# Designing a nanobody against phiCh1-VP81, trial by trial

The target is the virus protein phiCh1-VP81, of which the chain shown may be a single domain.

Target sequence: MTEEIDVHVTATAKSKAFRMYTERELVDIARSAYRGDLRTFQKGNQSEFHALSEDYAVVIKPENGGLVVITQMHQHEDYNRAEVYRYVDSIRSASTDDRGDRRVES

Starting nanobody, numbered like the target in simple order along the chain: QVQLVESGGGLVQAGGSLRLSCAVSGRPFRVFAVGWFRQAPGKEREFVAGIRASGGKTYVADSAKGRFTISRDNAKNSVYLQMDSLKPEDTALYYCAATDLLLGGGERGFYEADYWGQGTQVTVSS

Backbone model:
Amino acid sequence: MTEEIDVHVTATAKSKAFRMYTERELVDIARSAYRGDLRTFQKGNQSEFHALSEDYAVVIKPENGGLVVITQMHQHEDYNRAEVYRYVDSIRSASTDDRGDRRVES
Amino acid sequence: QVQLVESGGGLVQAGGSLRLSCAVSGRPFRVFAVGWFRQAPGKEREFVAGIRASGGKTYVADSAKGRFTISRDNAKNSVYLQMDSLKPEDTALYYCAATDLLLGGGERGFYEADYWGQGTQVTVSS
Repeated sequence: MTEEIDVHVTATAKSKAFRMYTERELVDIARSAYRGDLRTFQKGNQSEFHALSEDYAVVIKPENGGLVVITQMHQHEDYNRAEVYRYVDSIRSASTDDRGDRRVES
Repeated sequence: QVQLVESGGGLVQAGGSLRLSCAVSGRPFRVFAVGWFRQAPGKEREFVAGIRASGGKTYVADSAKGRFTISRDNAKNSVYLQMDSLKPEDTALYYCAATDLLLGGGERGFYEADYWGQGTQVTVSS
């Protein structure tokens, strides 16, 4: 089929695999986020974005025509749970038509 | 638009087996965690089993442990609930739920699923 976007997974993200996602799963998640199949958010005008997948957040940065998975975290590891749920609630409230969200912006 | 279609319900004798299916369409199946719930008349909805989108980790309620098995087939965009050693108290409306977010983790996260099917009736006679 069409060529999939290249994904590089950093040593930091891989180091968490035994408790979270494996490298192959992180590649799949980054590609899913890039295709718009996952909820995402960006803080401010930063180029990196966070893909929300199950009970984790995966931090992804567009770079050189591909994606870099910088790290992964449990919902409560580096995020306040209320912050994660607030983002989810915001996404659910905005799930009507005309969603110009930042899901695919880089 | 995400749609969930359950099938496989019916009438079965105690001790028998039944396999329920949940077909997911409208968005890529691979991003969804999927759970099965049941509700008998006059009782609260309860979690039965769930399976994660990645890694295939499963969760099975204590009442079903050792008897029910959940699995997924990404090629068929489907999740299955194999129910063995059925008992009359398993009689209920069974329905599936799907979400790309498991808020709170584990079994509790499935209760907040975004998409729900209409259900398939399972009746276990003595």

Everything reported here, structures and outcomes alike, is computed by a structural model; the effects are likely, but nobody has verified them at the bench.

## Trial 1: R30K, G55D, L103V

Three replacements go into the starting nanobody: R30K in CDR1, G55D in CDR2 and L103V in CDR3. Predicted affinity is far lower, so the starting design remains the incumbent. Before the change, R30 forms a salt bridge with the target's D28 while sitting near the like-charged R35. The backbone of G55 hydrogen-bonds to E25, and L103 just grazes Q75. Afterwards the model no longer settles on a trustworthy placement, so there are no new contacts to compare. One plausible inference is that D55 sets a negative charge beside the equally negative E25.

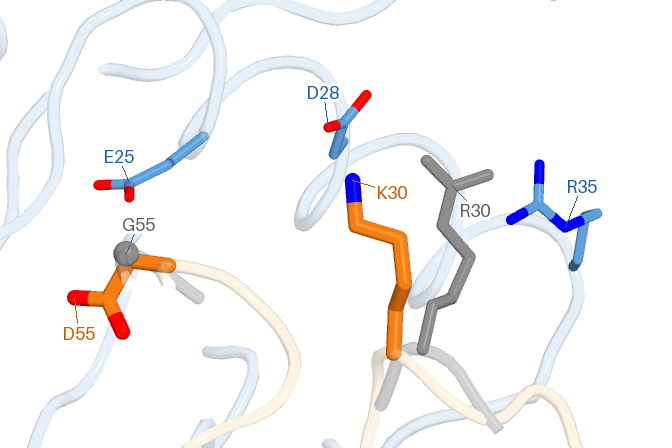
Close-up of R30K and G55D laid onto the earlier design's pose, with the old side chains gray, the new ones orange and target residues including E25, D28 and R35 blue. These views use one predicted model apiece and draw its polar contacts as dashes; the text goes by what most predictions agree on, which may be fewer bonds.

## Trial 2: P28T, D100L, L102A

Here P28T changes CDR1, while D100L and L102A change CDR3. Predicted affinity is again far lower, and the incumbent stays. In that incumbent, P28 rests against D37. D100 has a salt bridge with R39 and a backbone-to-backbone hydrogen bond with E54, and L102 makes the same kind of backbone bond while its side chain covers E54. With the replacements, the model loses confidence in how the two proteins fit together. Perhaps the small A102 offers too little surface against E54, though the three changes cannot be separated.

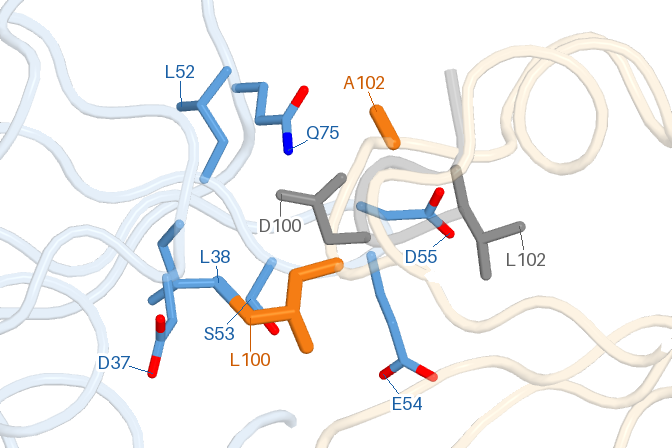
Close-up of D100L and L102A, with target residues including D37, L38, R39's neighbour L52, E54 and Q75.

## Trial 3: P28A, S54Y, Y111R

This set combines P28A in CDR1, S54Y in CDR2 and Y111R in CDR3. Predicted affinity is far higher, and the triple replacement becomes the incumbent. S54 touches Y21 and E25; Y54 covers those two, extends to D28 and I29 on the same helix, and adds a hydrogen bond to D28. A28 still packs against D37, and position 111 has no steady target contact before or after. Nearby, R27 exchanges a hydrogen bond to the backbone of D37 for a salt bridge with D37, and R30 is no longer close to R35. The likeliest reading is that tyrosine's large, partly polar ring suits this mixed patch, but the three changes arrive together.

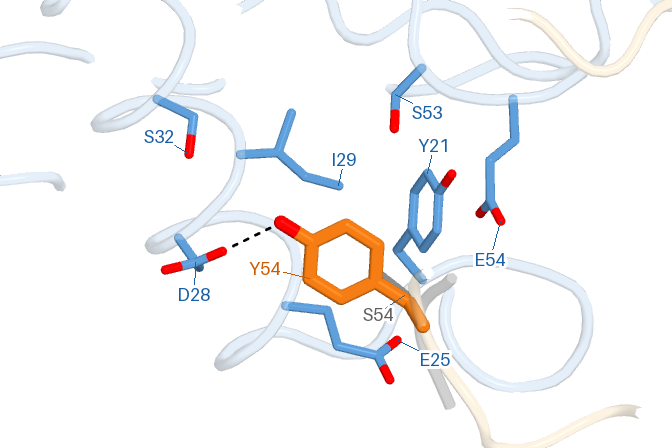
Close-up of S54Y, with target residues including Y21, E25, D28 and I29.

## Trial 4: Y54H, L102K, L103Q

Now Y54H alters CDR2, and L102K and L103Q alter CDR3. Predicted affinity is far lower; the incumbent holds. Y54 brings its contacts with Y21, E25, D28 and I29, L102 its backbone bond and packing at E54, and L103 only faint touches on Q75, V88 and R92. None of these can be followed into the variant, because its modelled placement is not dependable. Histidine keeps an aromatic ring but is smaller than tyrosine, which may leave the helix less well covered.

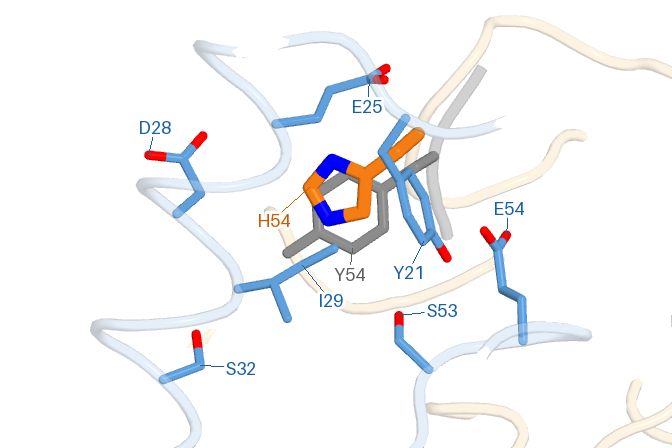
Close-up of Y54H, with target residues including Y21, E25, D28 and I29.

## Trial 5: R30K, F32Y, D100S

R30K returns, this time with F32Y, also in CDR1, and D100S in CDR3. Predicted affinity is higher, so all three replacements are carried forward on top of P28A, S54Y and Y111R. The contacts do not explain why. Residue 30 only grazes D28, as arginine or as lysine, and residue 32 has no steady contact in either form. D100 gives up its salt bridge with R39, while S100 keeps the backbone-to-backbone hydrogen bond with E54. At the least, that salt bridge does not appear essential.

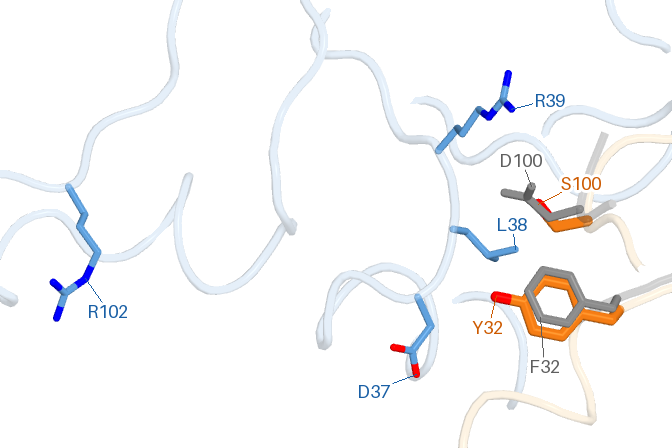
Close-up of D100S and F32Y, with target residues including D37, L38 and R39.

## Trial 6: Y54T, L102F, L103I

The new incumbent receives Y54T in CDR2 plus L102F and L103I in CDR3. Predicted affinity is far lower, and nothing is carried forward. At stake are the tyrosine's contacts along Y21, E25, D28 and I29, and L102's hold on E54; L103 contributes little beyond a light touch on Q75. The model finds no placement it trusts for the variant. Threonine retains a hydroxyl but has no ring, so the loss of aromatic surface is a reasonable suspect.

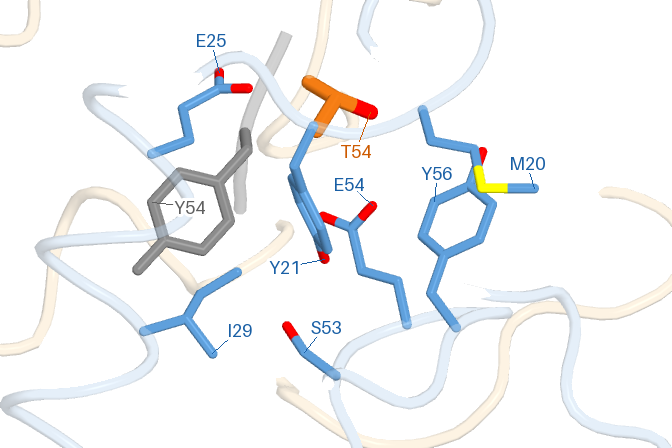
Close-up of Y54T, with target residues including Y21, E25, I29 and E54.

## Trial 7: V31L, A53H, G105Y

One replacement lands in each loop: V31L in CDR1, A53H in CDR2 and G105Y in CDR3. Predicted affinity is far lower, leaving the incumbent in place. V31 packs on L38, G105 is only faintly near D55, and A53 lies snugly on E54, to which its backbone also hydrogen-bonds. The variant has no reliable modelled pose, so the fate of each contact is unknown. The close approach at A53 suggests that a much larger histidine may not fit there.

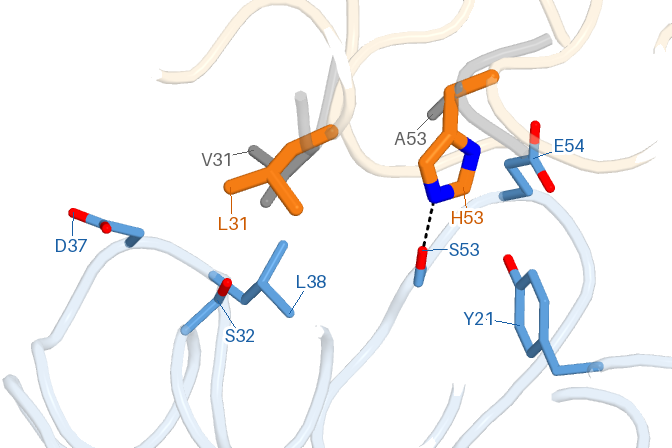
Close-up of A53H and V31L, with target residues including D37, L38, S53 and E54.

## Trial 8: V31L, S100E, D114N

V31L is tried again, now beside S100E and D114N in CDR3. Predicted affinity is far lower, and the incumbent survives. Yet the pose holds, and L31 touches more than V31 does: S32 and D37 as well as L38. E100 preserves the backbone bond with E54 but forms no salt bridge with R39, and residue 114 has no steady contact in either version. The one recorded loss is Y54's packing on D28. These modest shifts do not account for so large a drop.

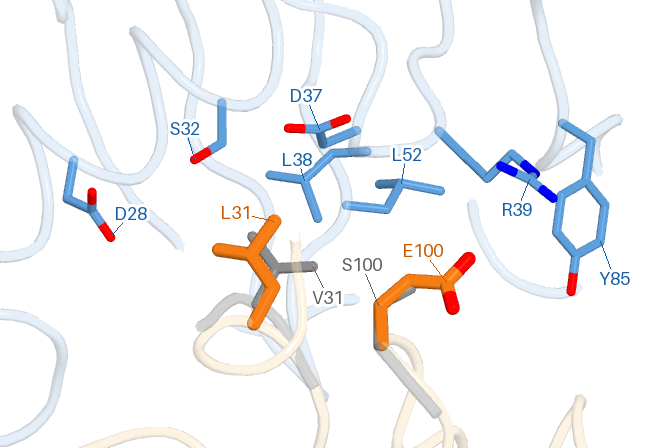
Close-up of V31L and S100E, with target residues including S32, D37, L38 and R39.

## Trial 9: K30R, Y54S, S100D

This trial puts three starting residues back: K30R, Y54S and S100D. Predicted affinity is far lower, so the incumbent is unchanged. The charges look better on paper, since R30 regains a salt bridge with D28 and D100 regains one with R39, while the backbone bond at E54 persists. S54, however, reaches only Y21 and E25, losing D28 and I29, and the whole pose shifts. The inference is that two salt bridges do not make up for the missing tyrosine surface.

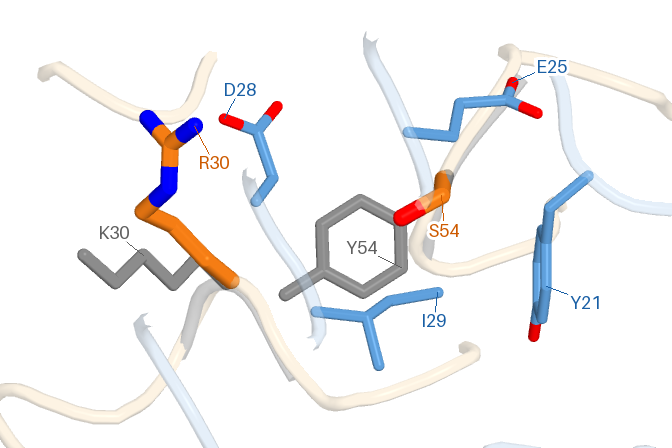
Close-up of Y54S and K30R, the old binder laid onto the new pose, with target residues Y21, E25, D28 and I29.

## Trial 10: R27N, Y54A, L101E

R27N enters CDR1, Y54A CDR2 and L101E CDR3. Predicted affinity is far lower; the incumbent stays. R27 packs on D37 and forms a salt bridge with it, whereas N27 has no steady contact. A54 keeps Y21 and E25 but loses D28 and I29. E101 exchanges leucine's packing on R39 for a salt bridge and still covers L52. Alanine is small and has no polar side-chain group, so it probably cannot replace what Y54 does at D28, although the loss at R27 may matter too.

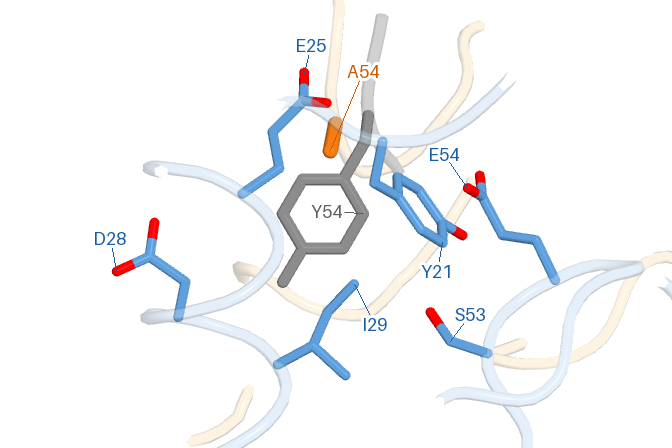
Close-up of Y54A, with target residues including Y21, E25, D28 and I29.

## Trial 11: R27K, L101Q, D114E

The replacements are R27K in CDR1 and L101Q and D114E in CDR3. Predicted affinity is essentially unchanged, and the incumbent is kept. K27 loses steady contact with D37 despite its matching charge. L101's packing on R39 and L52 gives way to side-chain hydrogen bonds from Q101 to the backbone of L52 and to Q75, and L103 now packs on Q75. Residue 114 remains uninvolved. Perhaps the new polar contacts offset the lost ones.

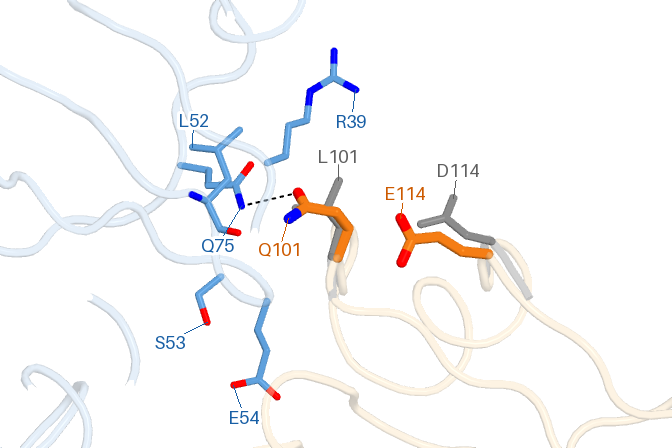
Close-up of L101Q and D114E, with target residues including R39, L52, E54 and Q75.

## Trial 12: A33S, Y54S, S100Q

A33S sits in CDR1, Y54S in CDR2 and S100Q in CDR3. Predicted affinity is far lower, and the incumbent remains. New hydrogen bonds do appear: S33 to E54, S54 to E54 through both backbone and side chain, and Q100 to the backbone of D37. Q100 also packs on L38 and keeps its backbone bond with E54. But the pose moves, and S54 touches Y21 without E25, D28 or I29. Small polar gains around E54 seem a poor exchange for the ring's broad contact.

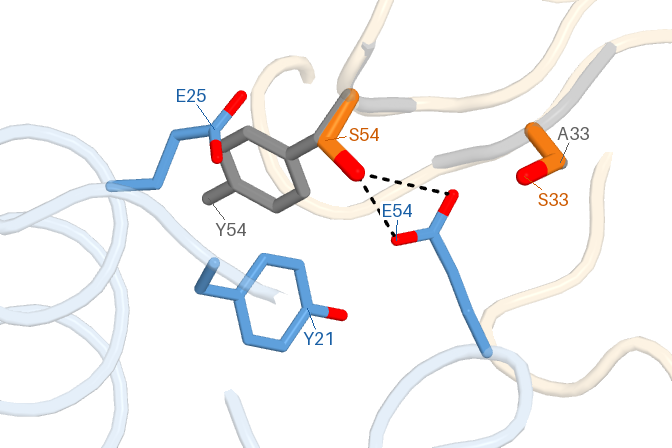
Close-up of Y54S and A33S, the old binder laid onto the new pose, with target residues Y21, E25 and E54.

## Trial 13: L101W, L102F, L103D

Three neighbours in CDR3 change at once: L101W, L102F and L103D. Predicted affinity is lower, and the incumbent is retained. On contacts alone, this is surprising. W101 keeps R39 and L52, adds R81 and V84, and hydrogen-bonds to Q75. F102 holds the backbone bond with E54 and spreads onto D55, while D103 gains a salt bridge with R81. The contacts show no loss that explains the result; more touching is not automatically better binding, even in a model.

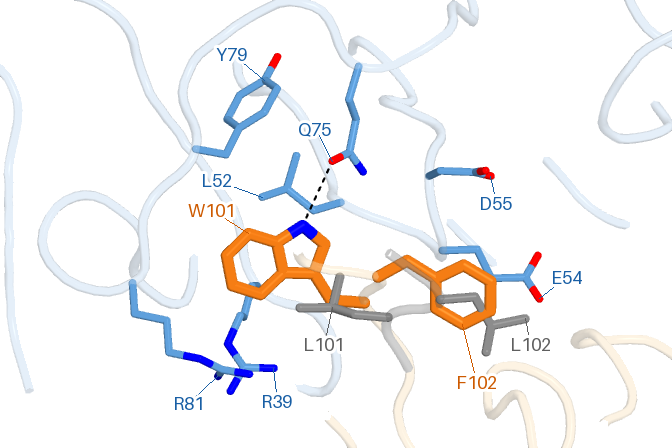
Close-up of L101W and L102F, with target residues including R39, L52, E54, D55 and R81.

## Trial 14: A28T, Y54S, S100D

A28T in CDR1 joins Y54S in CDR2 and S100D in CDR3. Predicted affinity is far lower, so the incumbent stands. T28 still packs on D37 and adds a hydrogen bond to it, D100 restores the salt bridge with R39 alongside its backbone bond to E54, and R27 is no longer near the like-charged R35. Against those apparent gains, S54 gives up D28 and I29, and the pose shifts. The smaller side chain at 54 is again the plausible weak point, though not an isolated one.

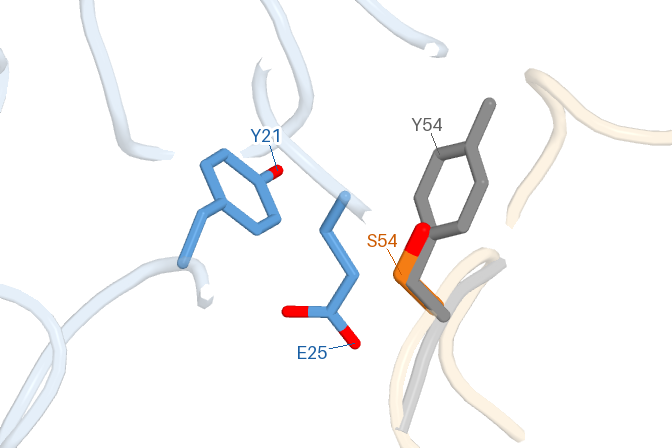
Close-up of Y54S, the old binder laid onto the new pose, with target residues Y21 and E25.

## Trial 15: A33R, A53K, Y54V

A33R changes CDR1, and A53K and Y54V change CDR2. Predicted affinity is far lower, with the incumbent untouched. A33 merely brushes E54, A53 is bonded through its backbone and packed against that same residue, and Y54 spans Y21 to I29. Two added positive charges near E54 might sound attractive, yet the model cannot place this variant with confidence. Valine has neither an aromatic ring nor a polar group, so it is unlikely to replace Y54.

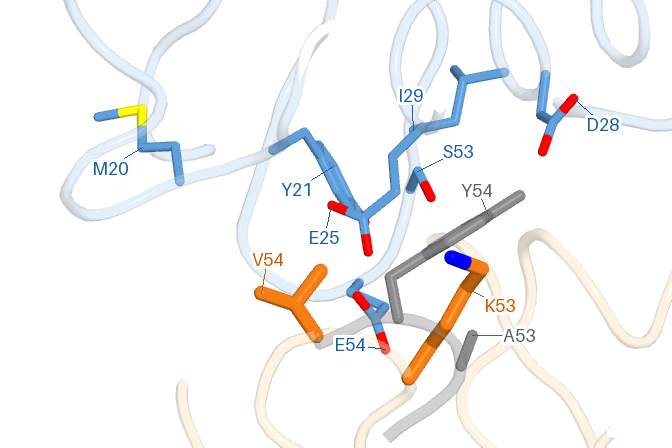
Close-up of Y54V and A53K, with target residues including Y21, E25, D28, I29 and E54.

## Trial 16: S100A, L101P, G105E

All three replacements fall in CDR3: S100A, L101P and G105E. Predicted affinity is lower, and the incumbent is kept. A100 preserves the backbone bond with E54, which does not need the serine side chain. P101 only skims R39, L52, E54 and Q75, where L101 packs firmly on the first two. E105 loses a faint touch on D55, and packing also disappears between A53 and E54 and between Y54 and D28. Proline's smaller greasy surface may contribute to the weaker fit.

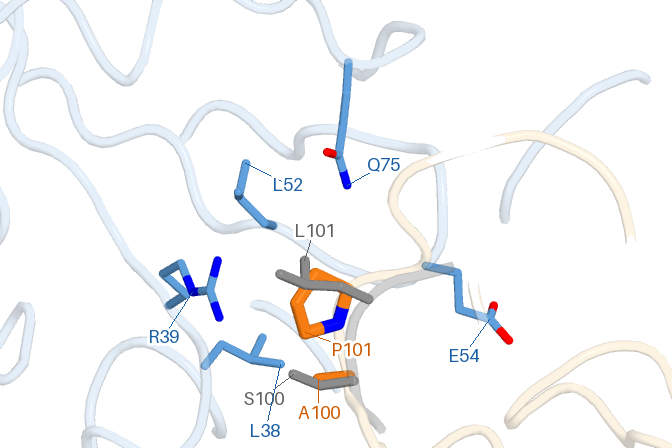
Close-up of S100A and L101P, with target residues including R39, L52, E54 and Q75.

## The final design

The best design overall is the incumbent from trial 5. It carries P28A, R30K, F32Y, S54Y, D100S and Y111R, and its predicted affinity is far higher than that of the starting nanobody.

Final nanobody sequence: QVQLVESGGGLVQAGGSLRLSCAVSGRAFKVYAVGWFRQAPGKEREFVAGIRAYGGKTYVADSAKGRFTISRDNAKNSVYLQMDSLKPEDTALYYCAATSLLLGGGERGFREADYWGQGTQVTVSS

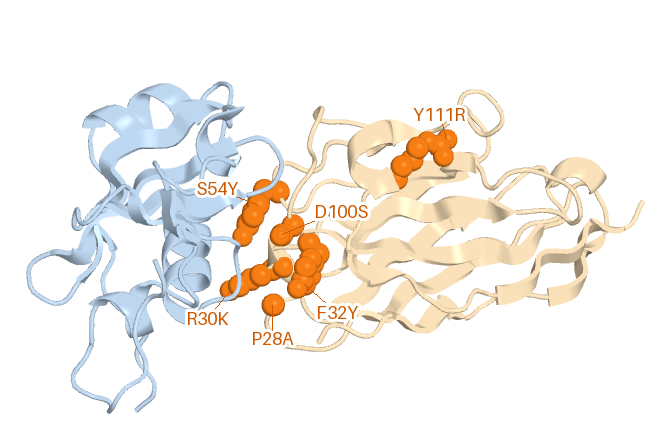
The whole final complex, target pale blue and binder pale orange, with the side chains that differ from the start as orange spheres.

## What this target wants from a binder

The predictions favor, above all, a large aromatic side chain with a polar group at binder position 54, facing Y21, E25, D28 and I29. Tyrosine fits; histidine, threonine, serine, alanine and valine all come with far lower predicted affinity, though always alongside other changes.

Around E54, they favor a close, compact fit. A53 is small and bonds through its backbone; histidine and lysine there coincide with lost poses. R52 offers salt bridges to E54 and D55 but is never varied. L102 combines backbone bonding with packing, and alanine, lysine and phenylalanine bring no benefit in their combinations. At position 100, serine keeps the backbone bond, and the salt bridge that aspartate makes with R39 appears dispensable.

At position 101, leucine covers R39 and L52, and glutamine seems a tolerable alternative; glutamate, tryptophan and proline appear in weaker sets. In CDR1, A28 and V31 are sensible to keep beside D37 and L38, since threonine at 28 and leucine at 31 appear only in losing combinations. A positive charge at 27 suits D37, although trial 11 suggests that its direct contact can be lost without a net penalty.

What to avoid is acidic side chains beside E25, as G55D may illustrate, bulk at position 53, and trading Y54 for extra salt bridges elsewhere. Most of these lessons rest on replacements made together, so single changes would be the natural next test.